The target was a thioredoxin family protein from Bacillaceae.

Target sequence: MKQQLSYLILTSFLLTSGCWATEAVTNYPFENEEEQIITVLFSNNHTIQNESSFYDALLEFQQLYPDYDLPLTIVYEDERDIIQYFEITEFPTLLVIDGQTVELRIEGHHGKEDILNKLNSIVPQQM

Starting nanobody, numbered sequentially along the chain: QVQLVESGGGLVQAGASLRLSCAASGSISNVMILGMGWYRQAPGKQRELVAAIQDNNGFTNYADSVKGRFTISRDRAKNMVYLQMNSLKPEDTAVYYCNFLYYGLSKPYESWGQGTQVTVSS

A model of the two together, with the target as the first chain:
Amino acid sequence: MKQQLSYLILTSFLLTSGCWATEAVTNYPFENEEEQIITVLFSNNHTIQNESSFYDALLEFQQLYPDYDLPLTIVYEDERDIIQYFEITEFPTLLVIDGQTVELRIEGHHGKEDILNKLNSIVPQQM
Amino acid sequence: QVQLVESGGGLVQAGASLRLSCAASGSISNVMILGMGWYRQAPGKQRELVAAIQDNNGFTNYADSVKGRFTISRDRAKNMVYLQMNSLKPEDTAVYYCNFLYYGLSKPYESWGQGTQVTVSS
Repeated sequence: MKQQLSYLILTSFLLTSGCWATEAVTNYPFENEEEQIITVLFSNNHTIQNESSFYDALLEFQQLYPDYDLPLTIVYEDERDIIQYFEITEFPTLLVIDGQTVELRIEGHHGKEDILNKLNSIVPQQM
Repeated sequence: QVQLVESGGGLVQAGASLRLSCAASGSISNVMILGMGWYRQAPGKQRELVAAIQDNNGFTNYADSVKGRFTISRDRAKNMVYLQMNSLKPEDTAVYYCNFLYYGLSKPYESWGQGTQVTVSS
């Protein structure tokens, strides 16, 4: 398949001017519903290749549990307030958040199977 | 192979509203959508970002020229992305393109729609 990597959409989320001197973030930074589960990948890499294990695991999880919606948001290193709120200290870091509670935190590089096994642990008993 | 079809363009007067829709189809169940956006291109100008959205959790980005007037949104169940355009100006006249970025087969891909014309008369 011909590679047509579009950095335009991902780059558009990077070019927001981070004002590092603004107000401290004291509130939960996402707009998800209180009982919605979301996935957040904290990244410092605009080419997906260095983090492919996370994307491969998330895609396989989606295919194994097609009725279990697990939306993904990618947060880059210039989102200082969000990074501070969740105390992110390394990249990549994957969080699974239920409502506003972090249910799973995977910090640093992992293999696809390890990530997938961790994702499977958050699935309700029967899906 | 994700295919995109835009709709909702047209000719309107300044101050009017339009809502653009983008429907995604094809091998959607085999890929993970990473982001969606609306771009526009006026005659003789380069294509520019109008709005982008990652997911329903509030991560959006807008061009300065459309902030406060345009709203991007997504319907995950229908694989749709929308652009609500309020308070339209003649400067908004352009062909509007939908773009999806998605991941599969261990790498990212993108798709573009054919475009829909928006013309705003004074």

All structures here, and every gain, loss or tie in binding, were computed rather than measured.

For the mutant carrying Leu34 to Ile in CDR1 and Gly58 to Tyr in CDR2, predicted association with the target was favored over the starting design. Position 34 packed against target Tyr55 before and after. Gly58 had only grazed target Glu31, whereas Tyr58 lay against Pro29 and Phe30 in that loop and hydrogen-bonded to the Pro29 backbone. The added ring plausibly helped, though neither edit was tested alone. This mutant became the template for further edits.

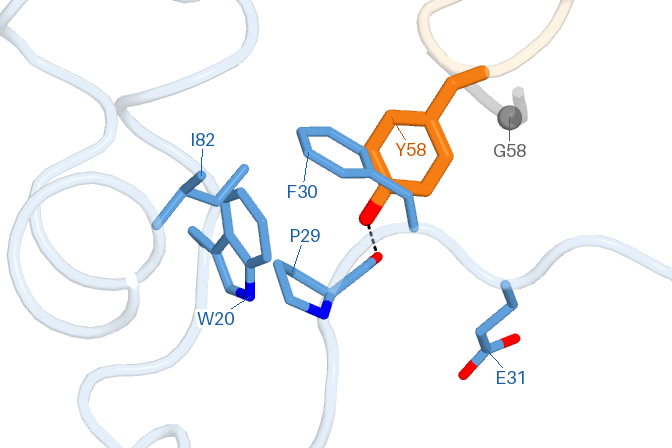
Gly58 to Tyr near target Pro29, Phe30 and Glu31, with the old side chain gray, the new one orange and target residues blue. In every panel, a dashed line is a polar contact in that particular model; the description keeps to bonds found in a majority of the models.

Predicted affinity for the Asn56 to Gly mutant, in CDR2, went up. Gly56 gave up asparagine's contacts with target Pro71 and Thr73 but kept the backbone hydrogen bond to Leu72, and binder Asp55 now bonded to the Leu72 backbone too. Flexible glycine may have let the loop settle against this strand. The edit joined the template.

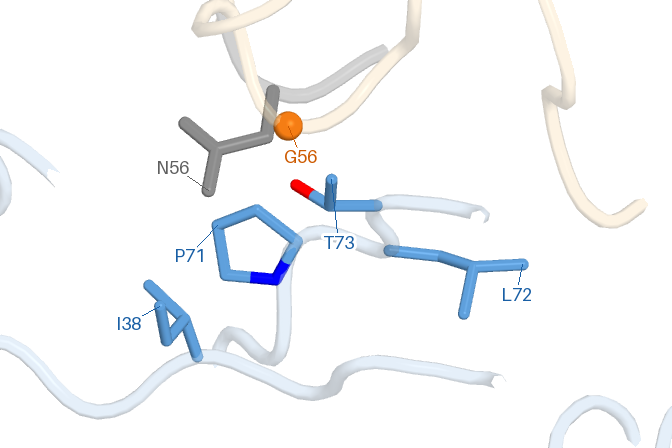
Asn56 to Gly beside target Pro71, Leu72 and Thr73.

Modelled binding for Asp55 to Arg in CDR2 with Pro108 to Phe in CDR3 showed a loss relative to the template. Arg55 traded the hydrogen bond to the target's Leu72 backbone for a salt bridge with Asp69. Phe108 leaned on target Tyr55, where the proline had touched Ile48 and Gln49. Either edit could have been responsible.

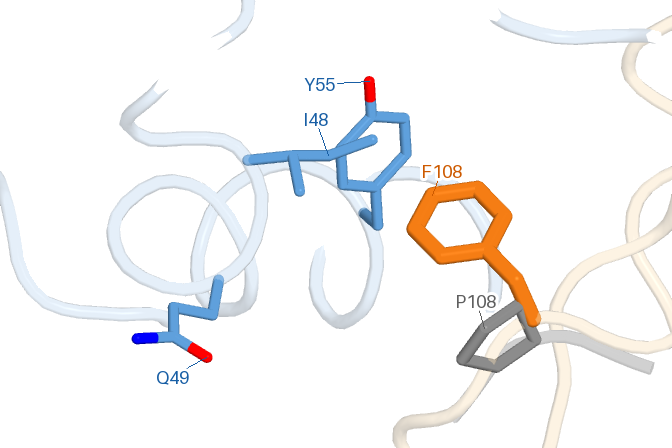
Pro108 to Phe with target Ile48, Gln49 and Tyr55.

The computed effect of Glu110 to Trp, in CDR3, on binding was detrimental. Glutamate had packed against target Leu5 and hydrogen-bonded to the side chain and backbone of Ser6. Tryptophan found no lasting contact and the binder shifted, suggesting that a bulky ring could not replace those polar interactions.

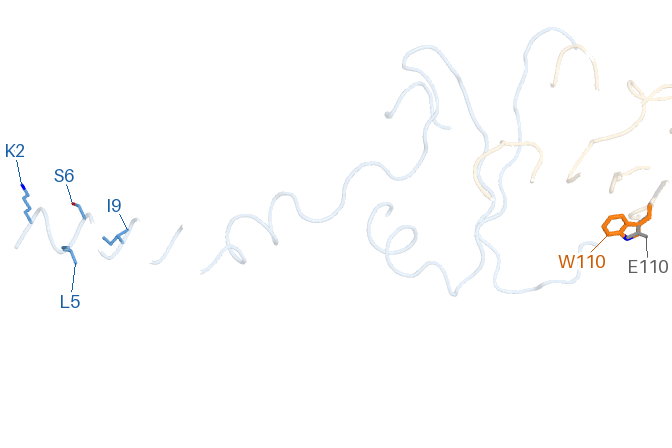
Glu110 to Trp near target Leu5, Ser6 and Ile9.

For Gln54 to Glu with Phe59 to Arg, both in CDR2, the predicted binding outlook was negative. Gln54 had touched target Phe13 and Ile74 and hydrogen-bonded to the Ile74 backbone. Glu54, lacking the amide hydrogen donor, merely touched Thr73. Arg59 formed a salt bridge with target Glu79 and reached Phe30, but lost phenylalanine's packing against Thr16, Ser17 and Val75.

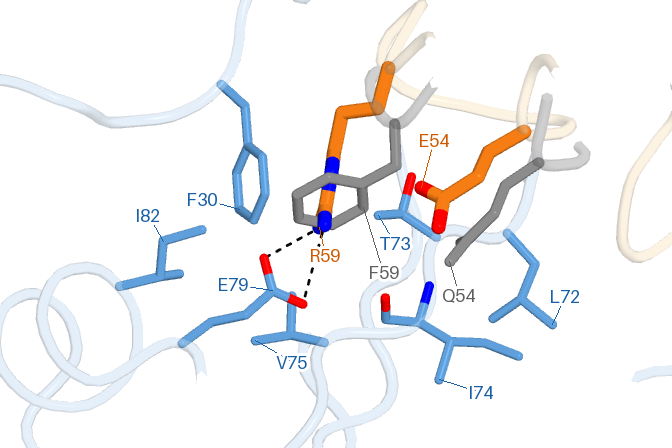
Gln54 to Glu and Phe59 to Arg near target Thr73, Ile74, Val75 and Glu79.

With Ser29 to Thr in CDR1 and Phe59 to Arg, the binder was predicted to hold the target less tightly. Position 29 only brushed target Gln62 and Gln63 either way. Arg59 paired with target Glu79 and hydrogen-bonded to the Ile74 backbone, but again left Val75. That lost hydrophobic packing was the likelier cause.

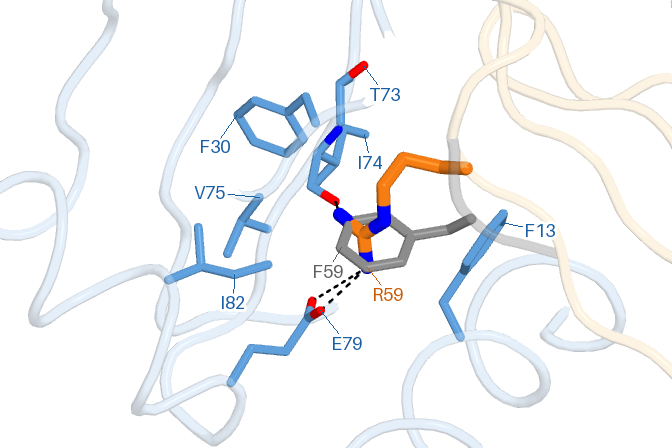
Phe59 to Arg among target Phe30, Ile74, Val75 and Glu79.

For the mutant carrying Met32 to Leu in CDR1 and Asn57 to Ser in CDR2, predicted association was favored over the template. Leu32 kept methionine's contacts with target Leu58 and Leu59 and exchanged Leu72 for Tyr55. Position 57 had no stable partner before or after. Branched leucine may have fitted this hydrophobic helix face better, although its contribution was not isolated. Both edits entered the template.

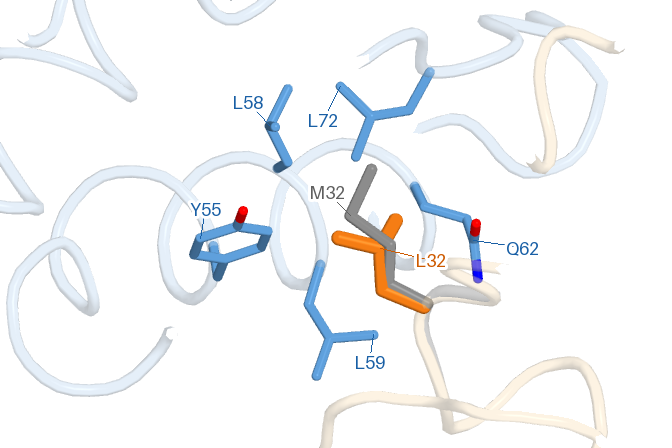
Met32 to Leu with target Tyr55, Leu58, Leu59 and Leu72.

Predicted affinity for the Asn30 to Thr mutant, in CDR1, stayed about the same. Both side chains merely skimmed target Leu59 and Gln63, and losing the backbone hydrogen bond from binder Ser29 to target Gln62 had no evident cost. The template was unchanged.

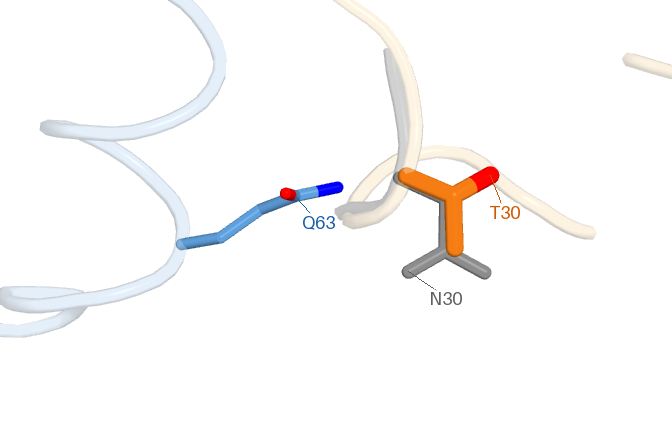
Asn30 to Thr near target Gln63.

Modelled binding for Asn30 to Ser showed rough parity with the template. Serine made the same glancing contacts, and binder Ser29 again lost its bond to target Gln62. Position 30 seemed too peripheral for the choice of small polar residue to matter, and the template kept asparagine.

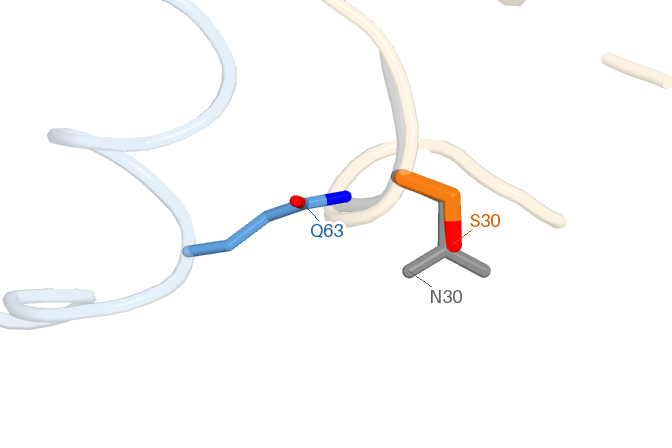
Asn30 to Ser near target Gln63.

The computed effect of Tyr103 to Lys, in CDR3, was strongly detrimental. Tyrosine had packed against target Ile48, Tyr55 and Asp56, hydrogen-bonding to Asp56 and the Ser52 backbone. Lysine kept only the Ile48 and Tyr55 packing, and formed no salt bridge with Asp56 despite its charge. The binder shifted, loosening its Ile34 and Tyr58 contacts, which suggested that Tyr103 anchored the pose.

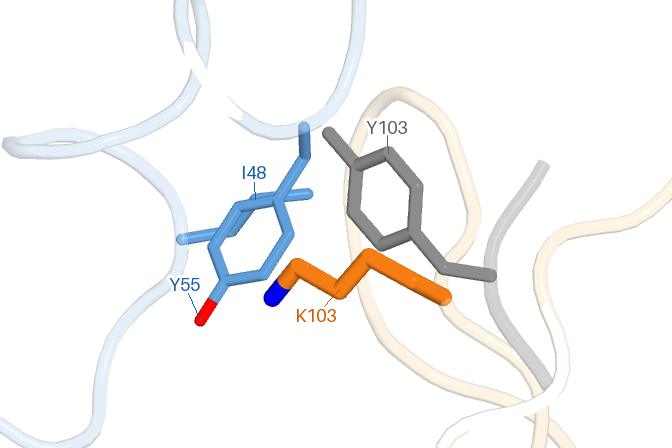
Tyr103 to Lys with target Ile48 and Tyr55, the old binder overlaid on the new pose.

For Leu101 to Asp with Tyr103 to Lys, both in CDR3, the predicted binding outlook was strongly negative. Leu101 had scarcely reached target Ile48, and Asp101 made no steady contact. In a shifted pose, Lys103 lay against target Tyr55 and Ile74 without tyrosine's hydrogen bonds. The lysine edit alone had already caused a large drop, so the aspartate's share was unclear.

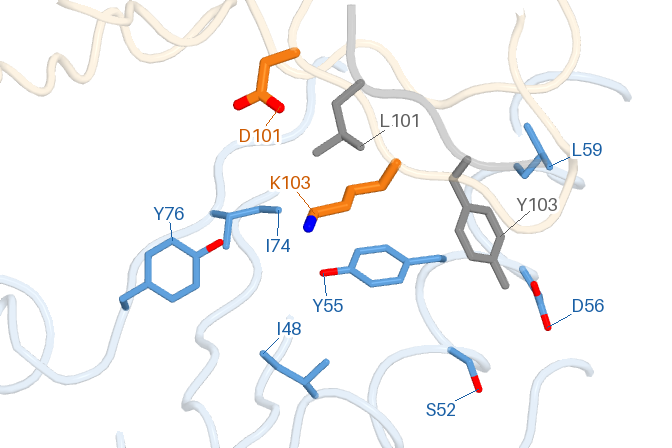
Leu101 to Asp and Tyr103 to Lys near target Ile48, Tyr55, Asp56 and Ile74.

With Ser29 to Gly and Tyr58 to Lys, the binder was expected to bind less tightly. Gly29 lost the backbone hydrogen bond to target Gln62, while Lys58 kept none of tyrosine's contacts with target Pro29, Phe30 and Glu31. Since the Gln62 bond had seemed dispensable in the Asn30 mutants, the missing ring was the more probable cause.

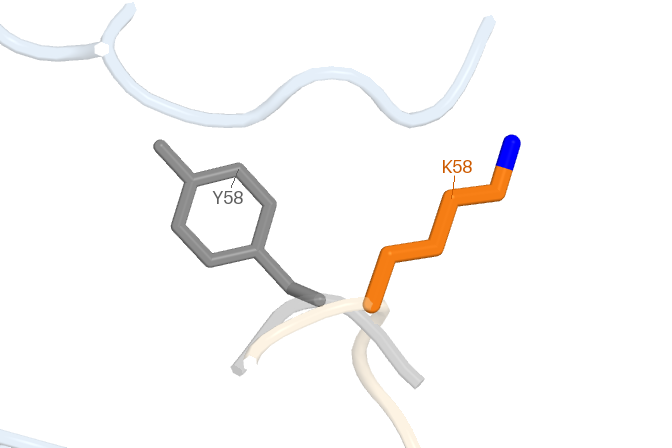
Tyr58 to Lys, with the old binder overlaid on the new pose and no target residue close enough to draw.

For the mutant carrying Leu32 to Pro and Pro108 to Phe, predicted association was strongly disfavored relative to the template. Pro32 still touched target Leu58 and Leu59 but not Tyr55, and Phe108 packed against Ile48 and Tyr55 instead of Gln49. Hydrogen bonds from binder Tyr103 to target Ser52 and binder Ser106 to target Asp56 disappeared. Moving proline's backbone constraint from CDR3 to CDR1 may have disturbed either loop.

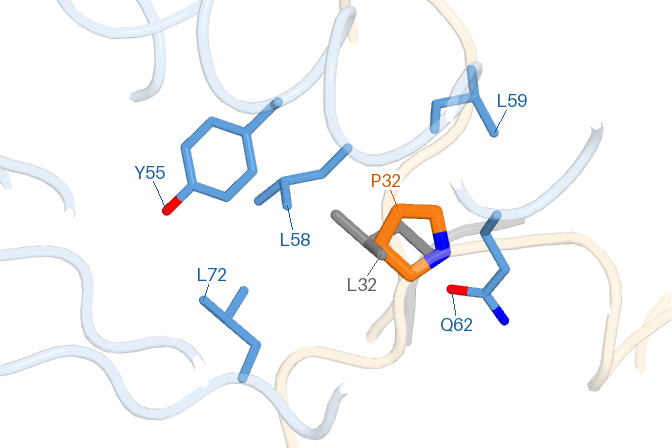
Leu32 to Pro with target Tyr55, Leu58 and Leu59.

Predicted affinity for Leu32 to Tyr with Tyr103 to Lys went down sharply. Both original residues had packed around target Tyr55, but the mutant had no reliable pose from which to read new contacts. Because Lys103 was so costly alone, this said little about Tyr32.

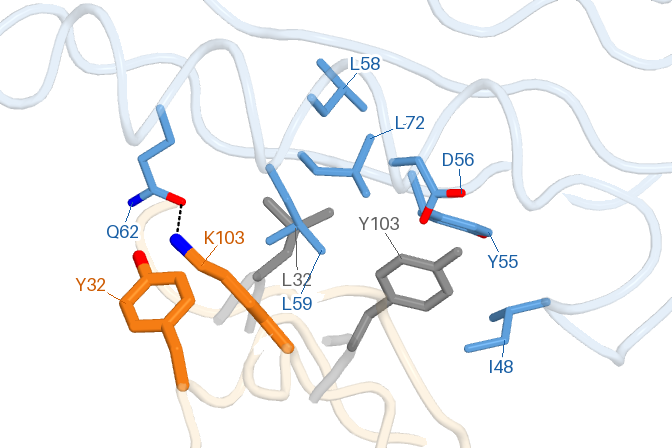
Leu32 to Tyr and Tyr103 to Lys near target Tyr55, Asp56, Leu58 and Leu59.

Modelled binding for Asn30 to Ser with Phe59 to Arg showed a loss relative to the template. Ser30 remained peripheral. Arg59 touched target Phe30 and paired with Glu79, but gave up packing on Thr73 and Val75. As Ser30 alone had been neutral, arginine was the probable cause, its salt bridge apparently a poor exchange for the ring.

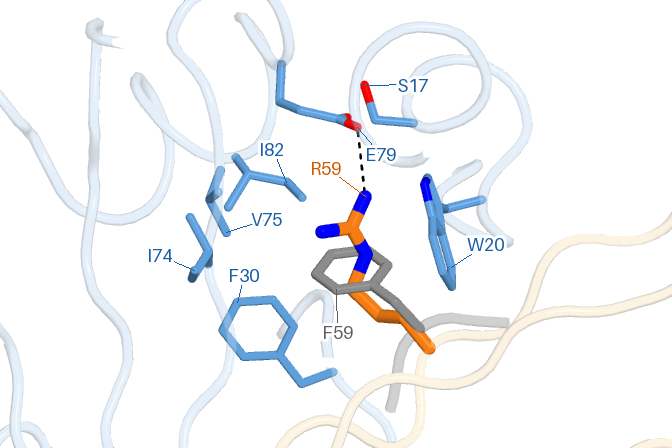
Phe59 to Arg near target Phe30, Val75 and Glu79, the old binder overlaid on the new pose.

The computed effect of Tyr103 to Ile with Ser106 to Thr, both in CDR3, was strongly detrimental. Ile103 still packed against target Ile48 and Tyr55 but had no hydroxyl for hydrogen bonding, and Thr106 lost serine's bond to target Asp56. The edits were not separated, but hydrophobic contact alone seemed insufficient here.

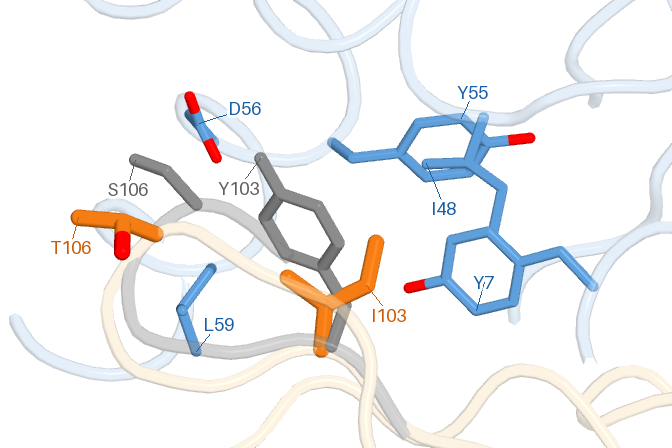
Tyr103 to Ile and Ser106 to Thr near target Ile48, Tyr55 and Asp56, the old binder overlaid on the new pose.

For Ile34 to Phe, the predicted binding outlook was strongly negative. Isoleucine had rested on target Tyr55, whereas phenylalanine lay against Leu72 and Ile74. The pose shifted, and binder Leu32 came away from target Tyr55 and Leu58. The ring was probably too large for a site that had accepted leucine and isoleucine.

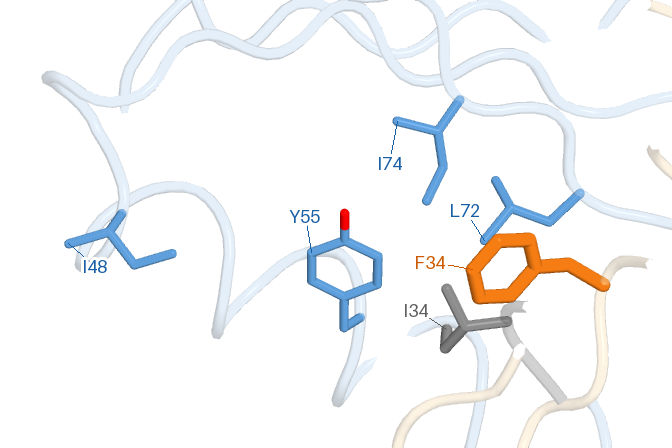
Ile34 to Phe with target Tyr55, Leu72 and Ile74.

With Tyr58 to His and Ser106 to Tyr, the binder was predicted to bind less tightly. His58 left target Pro29, hydrogen-bonded to the Glu31 backbone instead, and extended its packing to Asn32, Ile38 and Thr73. Tyr106 touched target Asp56 without serine's hydrogen bond, and binder Tyr103 lost its bond to target Ser52. The broader packing did not appear to offset these losses, though neither edit was tested alone.

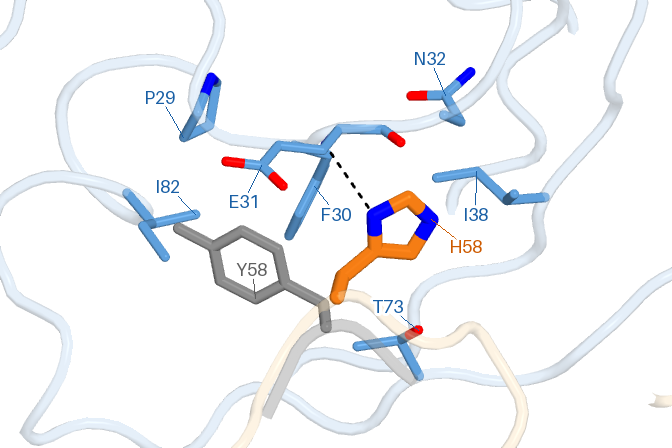
Tyr58 to His near target Pro29, Phe30, Glu31 and Asn32.

The best design overall combined Met32 to Leu, Leu34 to Ile, Asn56 to Gly, Asn57 to Ser and Gly58 to Tyr. It was predicted to bind far better than the starting nanobody, with a confidently modelled interface.

Final sequence: QVQLVESGGGLVQAGASLRLSCAASGSISNVLIIGMGWYRQAPGKQRELVAAIQDGSYFTNYADSVKGRFTISRDRAKNMVYLQMNSLKPEDTAVYYCNFLYYGLSKPYESWGQGTQVTVSS

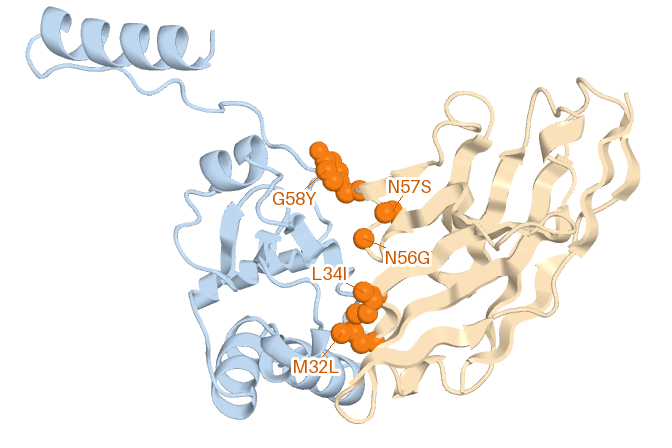
The final complex, with the target pale blue, the binder pale orange and side chains that differ from the start as orange spheres.

The predictions favored a binder that gripped the target's Tyr55 helix and the neighboring Leu72 to Val75 strand. On the helix, they favored medium-sized aliphatic residues at binder positions 32 and 34, with Tyr103 supplying both a ring and hydrogen bonds and Ser106 also bonding to target Asp56. Along the strand, they favored Gln54, Asp55 and Gly56 bonding to the target backbone and Phe59 covering target Thr73 and Val75. Binder Tyr58 lay against the target's Pro29 loop, and framework Arg76, never edited, paired with target Asp69. Position 30 tolerated small polar residues.

The clearest edits to avoid, by prediction, were lysine at binder position 103, phenylalanine at 34, tryptophan at 110 and probably arginine at 59. Proline at 32, phenylalanine at 108 and replacements for Tyr58 or Ser106 were disfavored too, but were seen only in combination with other edits. No mutant that traded existing packing or hydrogen bonds for a new salt bridge was predicted to improve binding.